Designing a minibinder for a DUF4468 domain-containing protein

Target, from Acinetobacter modestus: MSNFQKAILICITTLSISACNNPFKNKFEAEFCWAESAKKSEYDVIKQNIDLFAVNAAKKYWTESGLEWTPTETEKVKKMLRYKITNHYVKAVSEDGNSISCGATVNVLINAGTEEKTALSTTSNMVFDLYKSENNTFTTIITENDLIKLKALMNIVSMNDALQNQASEYWNESSKN

Starting binder, 76 residues: NSEEVKKLLQELKEKAAQVYEKRILEKKDPDDIDSDLVDDLFDLFFFIAFIRPLVDDSEEAKKVLKKQIKKLDKFL

Predicted starting complex, target first:
């Protein structure tokens, strides 16, 4: 059983939550799925979870090598990721108007330093559940399964790139010398 | 320097690919595959492709890369 599969079996879902103001106050309307507050909340939830995933991965190898991890390393890792969320749609509005499910396309760019064309890219359709909360706010949740899927896609694209680069570099080195 | 880090990263990629080929791809029975090794390689490929600029151009980067190269030798 892979560590990825073991993580699914062991990890009791801790849902990611972001609270923002609800401009509709009493009930969600379908148009809320492309409201700026909903988009921002979705962006923040994705960024929080995937930044942490990347930081934990880098920290593993850093500390294993006897190096101290500081906030500087954390910020360097976060700068290698960019997130785009597009194609917002309504999946469902609850009958009481107290929750709404919004779908979107989430694109993660990995190693996106200063040259976007060299970045690795993966894309996943994700569903965000938004719930009315106290004080005219809302809370945004994505499921652990959607997060696991996105993390797996990031790992797959990274593995494929590394294997393809190895083959290409071999042929290029042979032809140059 | 930048060139030495590039060479170490290239060596790490090559060894990881050799381990993947030898210990994963060449196995005919999925039950003979070491799942812990699969996970370790998966994480390593993520590190190589995702975090490469983090380790560029520093003595810390060289130390991390050399450590990982040495770990892979035990599987070859």
């Amino acid at each position: 059983m892979s560590n990825f599969q073991k993580a699914i079996l062991i990890c009791i879902t801790t849902l990611s939550i972001s609270a923002c103001n609800n401009p509709f106050k009493n009930k969600f309307e379908a148009e809320f799925c492309w409201a700026e507050s909903a988009k921002k909340s979705e962006y923040d939830v994705i960024k929080q979870n995937i930044d942490l995933f990347a930081v934990n991965a880098a920290k593993k190898y850093w500390t294993e090598s006897g190096l101290e991890w500081t906030p500087t390393e954390t910020e360097k890792v976060k700068k290698m990721l960019r997130y785009k969320i597009t194609n917002h749609y309504v999946k469902a509005v609850s009958e009481d108007g107290n929750s709404i499910s919004c779908g979107a396309t989430v694109n993660v760019l990995i190693n996106a330093g200063t040259e976007e064309k060299t970045a690795l890219s993966t894309t996943s359709n994700m569903v965000f559940d938004l719930y009315k909360s106290e004080n005219n706010t809302f809370t945004t949740i994505i499921t652990e399964n959607d997060l696991i899927k996105l993390k797996a896609l990031m790992n797959i694209v990274s593995m494929n790139d590394a294997l393809q680069n190895q083959a290409s570099e071999y042929w290029n080195e042979s032809s140059k010398n | 320097n930048s060139e030495e880090v590039k060479k170490l990263l290239q060596e790490l990629k090559e060894k990881a690919a050799q381990v993947y080929e030898k210990r994963i791809l060449e196995k005919k029975d999925p039950d003979d595959i070491d799942s812990d090794l699969v996970d370790d390689l998966f994480d390593l490929f993520f590190f190589i492709a995702f975090i490469r600029p983090l380790v560029d151009d520093s003595e810390e980067a060289k130390k991390v890369l050399k450590k990982q190269i040495k770990k892979l030798d035990k599987f070859l």

The site is mostly helical. Binder helix 2 lies across the target's F53, A54, Y61, V77 and M80, helix 3 meets the target's Y61 to L67 stretch, and helix 1 reaches its M159 to E169 stretch. Every structure and effect described here is computed, not measured. All replacements are in the binder, and each trial starts from the best design so far, called the reference.

1. Claim: S35I+D43V+Q68M binds better than the starting design. Agree or disagree? Disagree; predicted binding is far worse. Originally, binder D43 forms a salt bridge with target K60, Q68 rests on target Y61, and S35 has no steady partner. The variant cannot be placed reliably on the target, so its contacts cannot show which replacement does the damage.

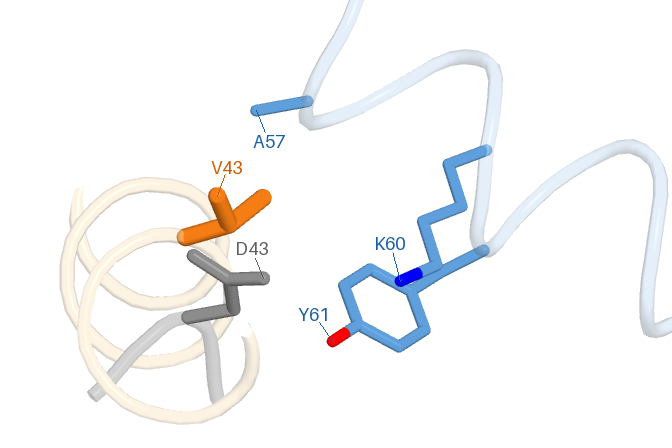
D43V, with the old side chain in gray, the new one in orange, and target A57, K60 and Y61 in blue. In every panel, a dashed line is a polar contact in that particular model; the text follows the consensus of the predictions, so the two can differ.

2. Does P53G weaken or strengthen binding? It strengthens predicted binding greatly and enters the reference. Glycine gives up proline's contact with target M80, while binder D40 gains bonds to target K60 and Y61. Proline lacks the backbone hydrogen that a helix normally uses, so removing it may let helix 2 settle better.

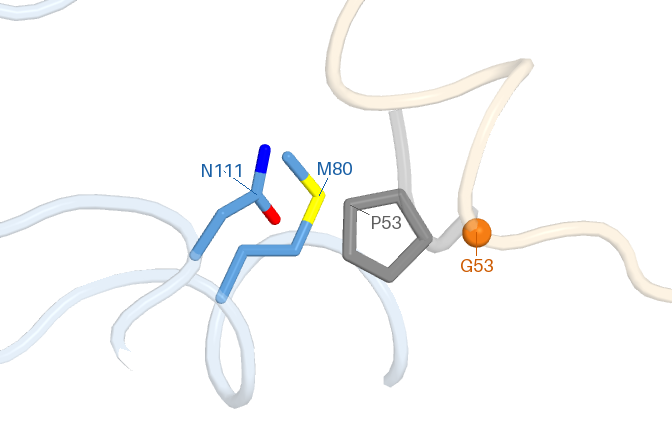
P53G beside target M80 and N111.

3. Should I expect F42Y+F46L+K71R to leave binding intact, or change it? Expect a change for the better; all three carry forward. Binder Y42 keeps target N155 and M159, and R71 keeps the salt bridge to target E64. L46 trades phenylalanine's broad reach for target F53 alone. Binder D40 adds a hydrogen bond to target Y61, while D43 loses target K60. The smaller leucine may ease crowding, but no replacement is isolated.

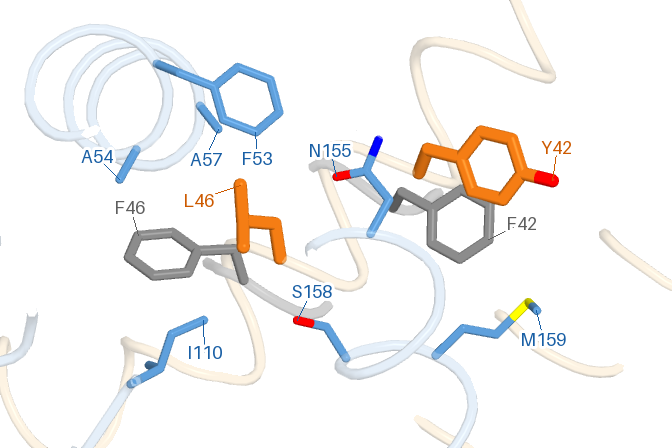
F46L and F42Y among target F53, A54, A57, N155 and M159.

4. Claim: L54E improves on the reference. Agree or disagree? Disagree; it is predicted to bind worse. Leucine, on helix 2, nestles among target W62, W69, E73 and V77, whereas glutamate only grazes target M80. A negative charge probably suits this largely nonpolar patch poorly, especially beside the target's acidic E73.

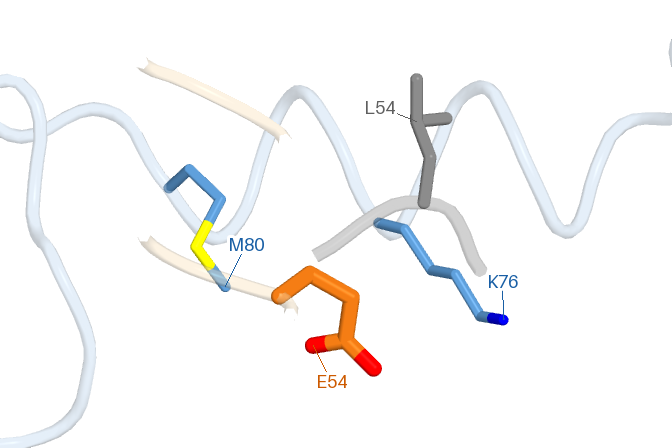
L54E near target K76 and M80, with the old binder laid onto the new pose.

5. Does Q10L weaken or strengthen binding? Neither; modelled binding is about steady, and the reference stays. Glutamine on helix 1 lies against target Q166 and E169, while leucine finds no lasting partner. Those contacts appear to contribute little, although new packing on helix 2 could offset their loss.

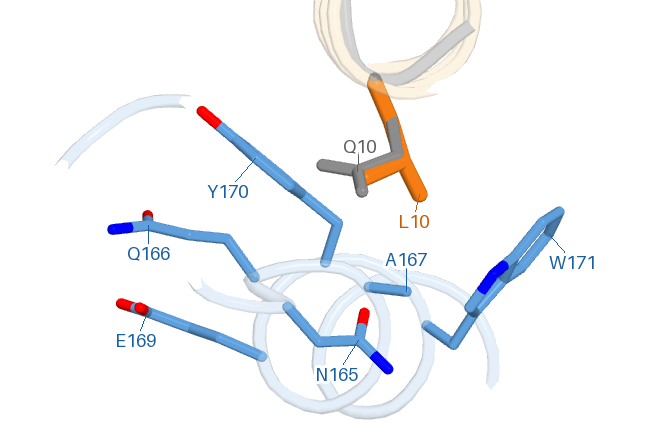
Q10L near target N165, Q166 and E169.

6. Should I expect E14Y+D56Q+V64H to leave binding intact, or change it? Expect a large change for the worse. Binder Y14 still meets target Q166, but Q56, in the loop, loses the salt bridge to target K76. On helix 3, H64 hydrogen-bonds to the backbone of target S65 and leaves target W62. Losing either the charge pair or valine's nonpolar fit could explain the drop.

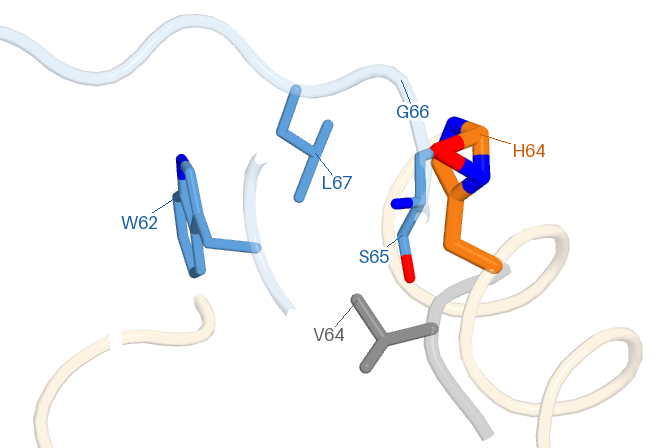
V64H with target W62, S65, G66 and L67.

7. Claim: A17G+R52M+V64E+R71T makes a better binder. Agree or disagree? Disagree; computed binding is far worse. Glutamate at binder position 64 hydrogen-bonds to target S65 but abandons target W62 and L67. T71 loses the salt bridge to target E64, M52 loses target T114, and G17 may loosen helix 1. The whole binder also shifts, making the causes hard to separate.

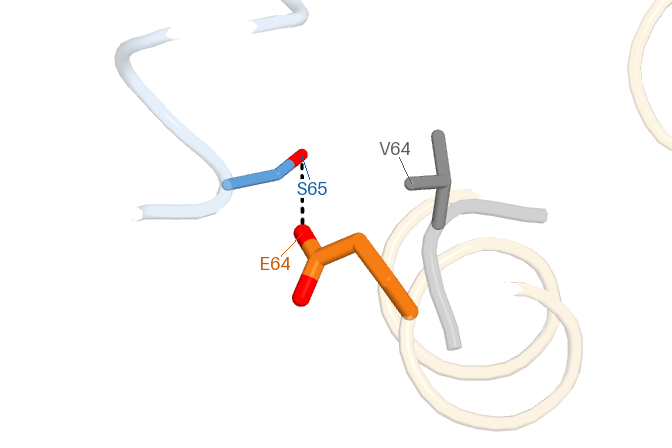
V64E beside target S65, with the old binder superimposed on the new pose.

8. Does E14L weaken or strengthen binding? Neither; the prediction is about level, and the replacement is not kept. Leucine leans on target Q166 as glutamate does, suggesting that this helix 1 contact needs no charge.

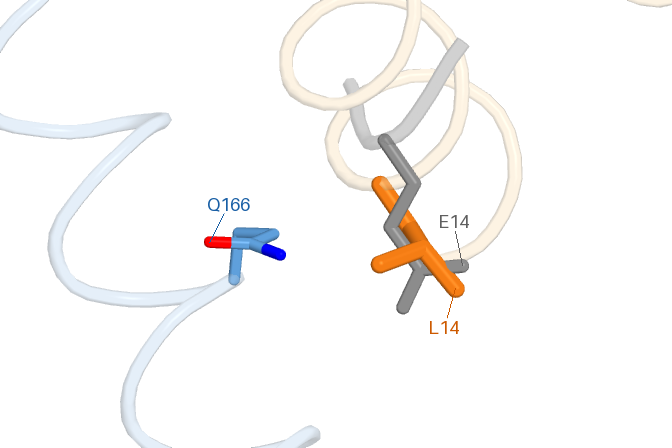
E14L beside target Q166.

9. Should I expect D40H+D43M+F50Y to preserve binding, or change it? Expect it to become far worse. Binder H40 keeps its hydrogen bonds to target Y61 but loses the salt bridge to target K60, and M43 extends to target F53. Y50 bonds to the backbone of target A54 and loses target L81. Its hydroxyl may fit badly in phenylalanine's nonpolar pocket, though the other replacements could share the blame.

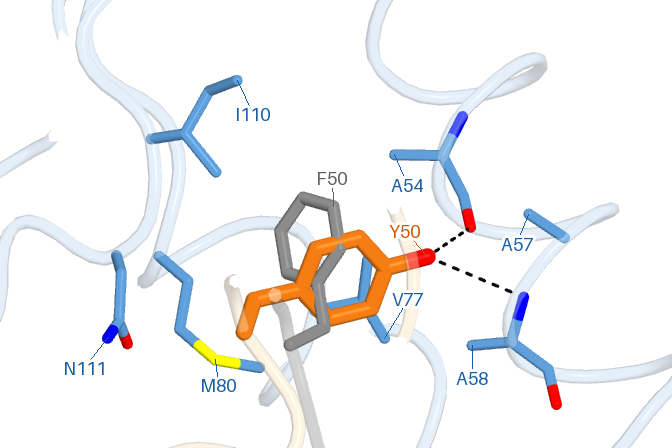
F50Y among target A54, A58, V77, M80 and I110.

10. Claim: E14Q+A49K+R52P+E60Q binds better than the reference. Agree or disagree? Agree; predicted binding improves, and all four carry forward. Where alanine only skims the surface, binder K49 lies along target L120 and forms a salt bridge with target D161. P52 meets target A112 in place of T114, Q14 and Q60 keep the existing partners, and binder D40 loses target K60. Lysine's long nonpolar stem and charged tip offer a plausible explanation, but it is not tested alone.

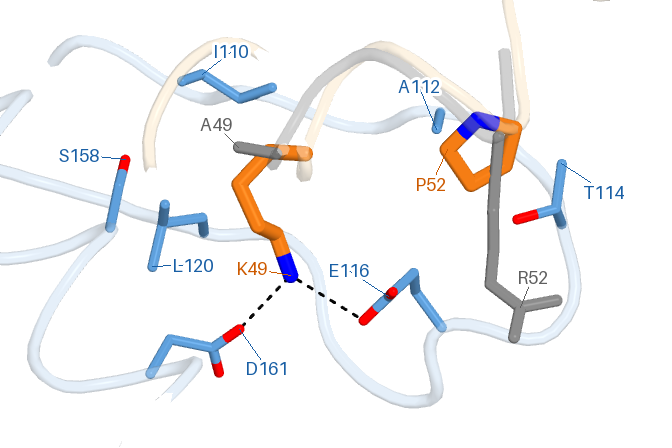
A49K and R52P with target A112, T114, L120 and D161.

11. Does K6F+D40T+D43E weaken or strengthen binding? It weakens modelled binding. Binder position 6 has no steady partner either way. The longer E43 gains a salt bridge to target K60 and a hydrogen bond to target Y61, but leaves target A57. Meanwhile binder T40 and L44 each lose a hydrogen bond to Y61. The earlier arrangement around this tyrosine may be worth more than the added charge pair.

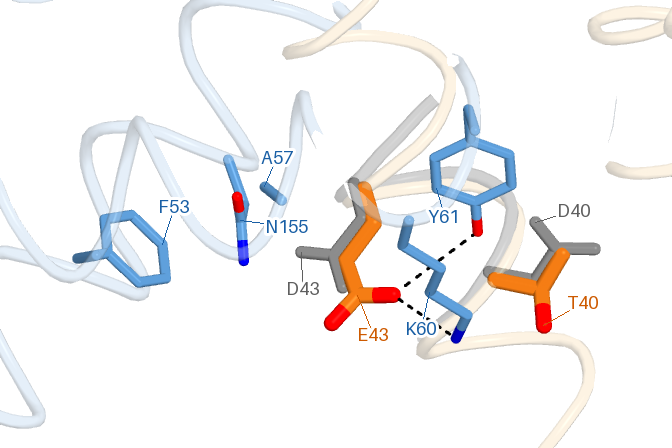
D43E and D40T near target A57, K60 and Y61.

12. Should I expect D43L+G53I+V64W+R71T to leave binding intact, or change it? Expect a steep decline. In the reference, binder D43 meets target A57 and Y61, G53 skims target M80, V64 fits against target W62 and L67, and R71 pairs with target E64. Added bulk and the missing arginine could disrupt this fit, but the variant has no dependable placement to confirm that.

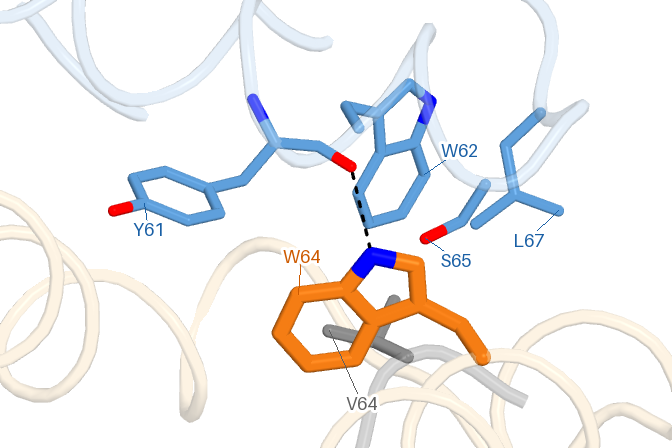
V64W with target Y61, W62, S65 and L67.

13. Claim: F47A+F50W+Q68A outperforms the reference. Agree or disagree? Disagree; it is predicted to bind far worse. Binder A47 no longer reaches target A58, A68 loses the hydrogen bonds to target E64 and S65, and W50 exchanges target V77 for A58. The alanines may leave gaps around target Y61 while tryptophan overfills its pocket.

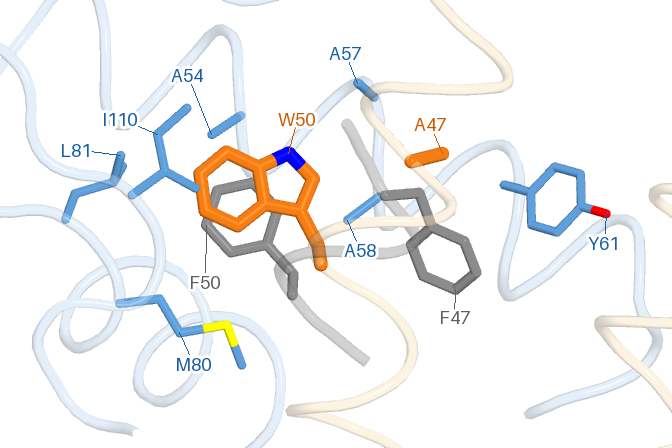
F50W and F47A among target A54, A58, Y61, M80 and L81.

14. Does K6R+P52N+Q68Y weaken or strengthen binding? It weakens computed binding sharply. Binder R6 finds no stable contact, and N52 only brushes target A112, where proline sits firmly. Y68 stays with target Y61 and E64 but loses the hydrogen bond to target S65. Binder K63 and K67 also lose contacts, so the larger ring may be displacing helix 3.

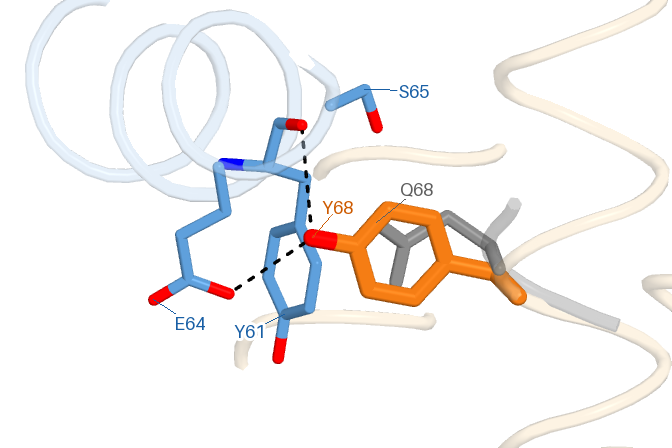
Q68Y beside target Y61, E64 and S65.

15. Should I expect L44I+F45A+F50L to leave binding intact, or change it? Expect it to stay roughly intact; the reference is unchanged. Binder I44 preserves the contacts with target Y61, and A45 keeps target S158 and M159 while losing A162. Within the target pocket, L50 retains only M80 and I110. Smaller nonpolar side chains seem tolerable here, perhaps helped by new helix 1 contacts with target L163 and N165.

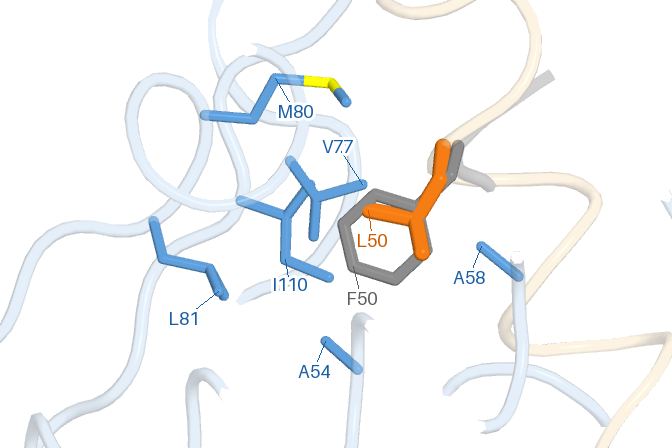
F50L among target A54, V77, M80, L81 and I110.

16. Claim: D40S+Y42F+F47Y binds better than the reference. Agree or disagree? Disagree; predicted binding is far worse. Binder F42 restores the starting residue and keeps the same partners, and Y47 still meets target A58 and Y61. Binder S40 and L44 each lose a hydrogen bond to Y61, and K63 loses target G66. The shorter serine or the new hydroxyl may disturb this region, but the contacts only partly explain so large a drop.

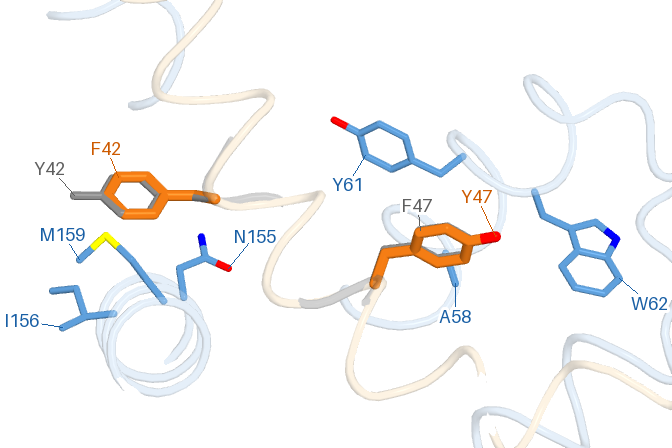
F47Y and Y42F with target A58, Y61, N155 and M159.

The best design carries E14Q+F42Y+F46L+A49K+R52P+P53G+E60Q+K71R. Its interface is modelled with confidence, and it is predicted to bind far better than the start.

Final binder: NSEEVKKLLQELKQKAAQVYEKRILEKKDPDDIDSDLVDDLYDLFLFIKFIPGLVDDSEQAKKVLKKQIKRLDKFL

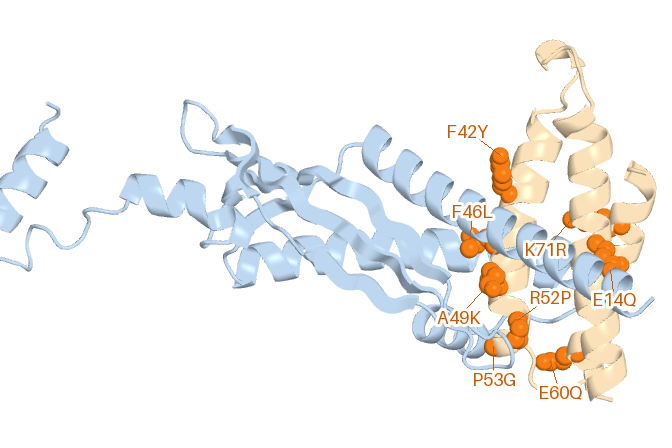
The final complex, with the target pale blue, the binder pale orange, and side chains that differ from the start as orange spheres.

Against this target, the predictions favor a nonpolar core of moderate bulk. Binder F47 covers target A58 and Y61, F50 fills the pocket around target M80 and I110, L54 sits by target W62 and W69, and V64 meets target W62 and L67. Of these, only position 54 is tested alone. Leucine also appears acceptable at position 50.

Around that core, the predictions favor specific polar partners: binder D40 and the backbone of L44 for target Y61, Q68 for target E64 and S65, and the charges of K49, D56 and R71 for target D161, K76 and E64, respectively. Glycine in place of proline at binder position 53 is the clearest single gain, although proline is accommodated at 52. Positions 10 and 14 seem permissive.

The predictions disfavor glutamate at binder position 54. On the less certain evidence of combined replacements, they also disfavor polar or bulky residues at 64, tyrosine or tryptophan at 50, and the replacements tried for D40, D43, F47 and Q68. A new hydrogen bond or salt bridge often fails to make up for the fit that is lost with it.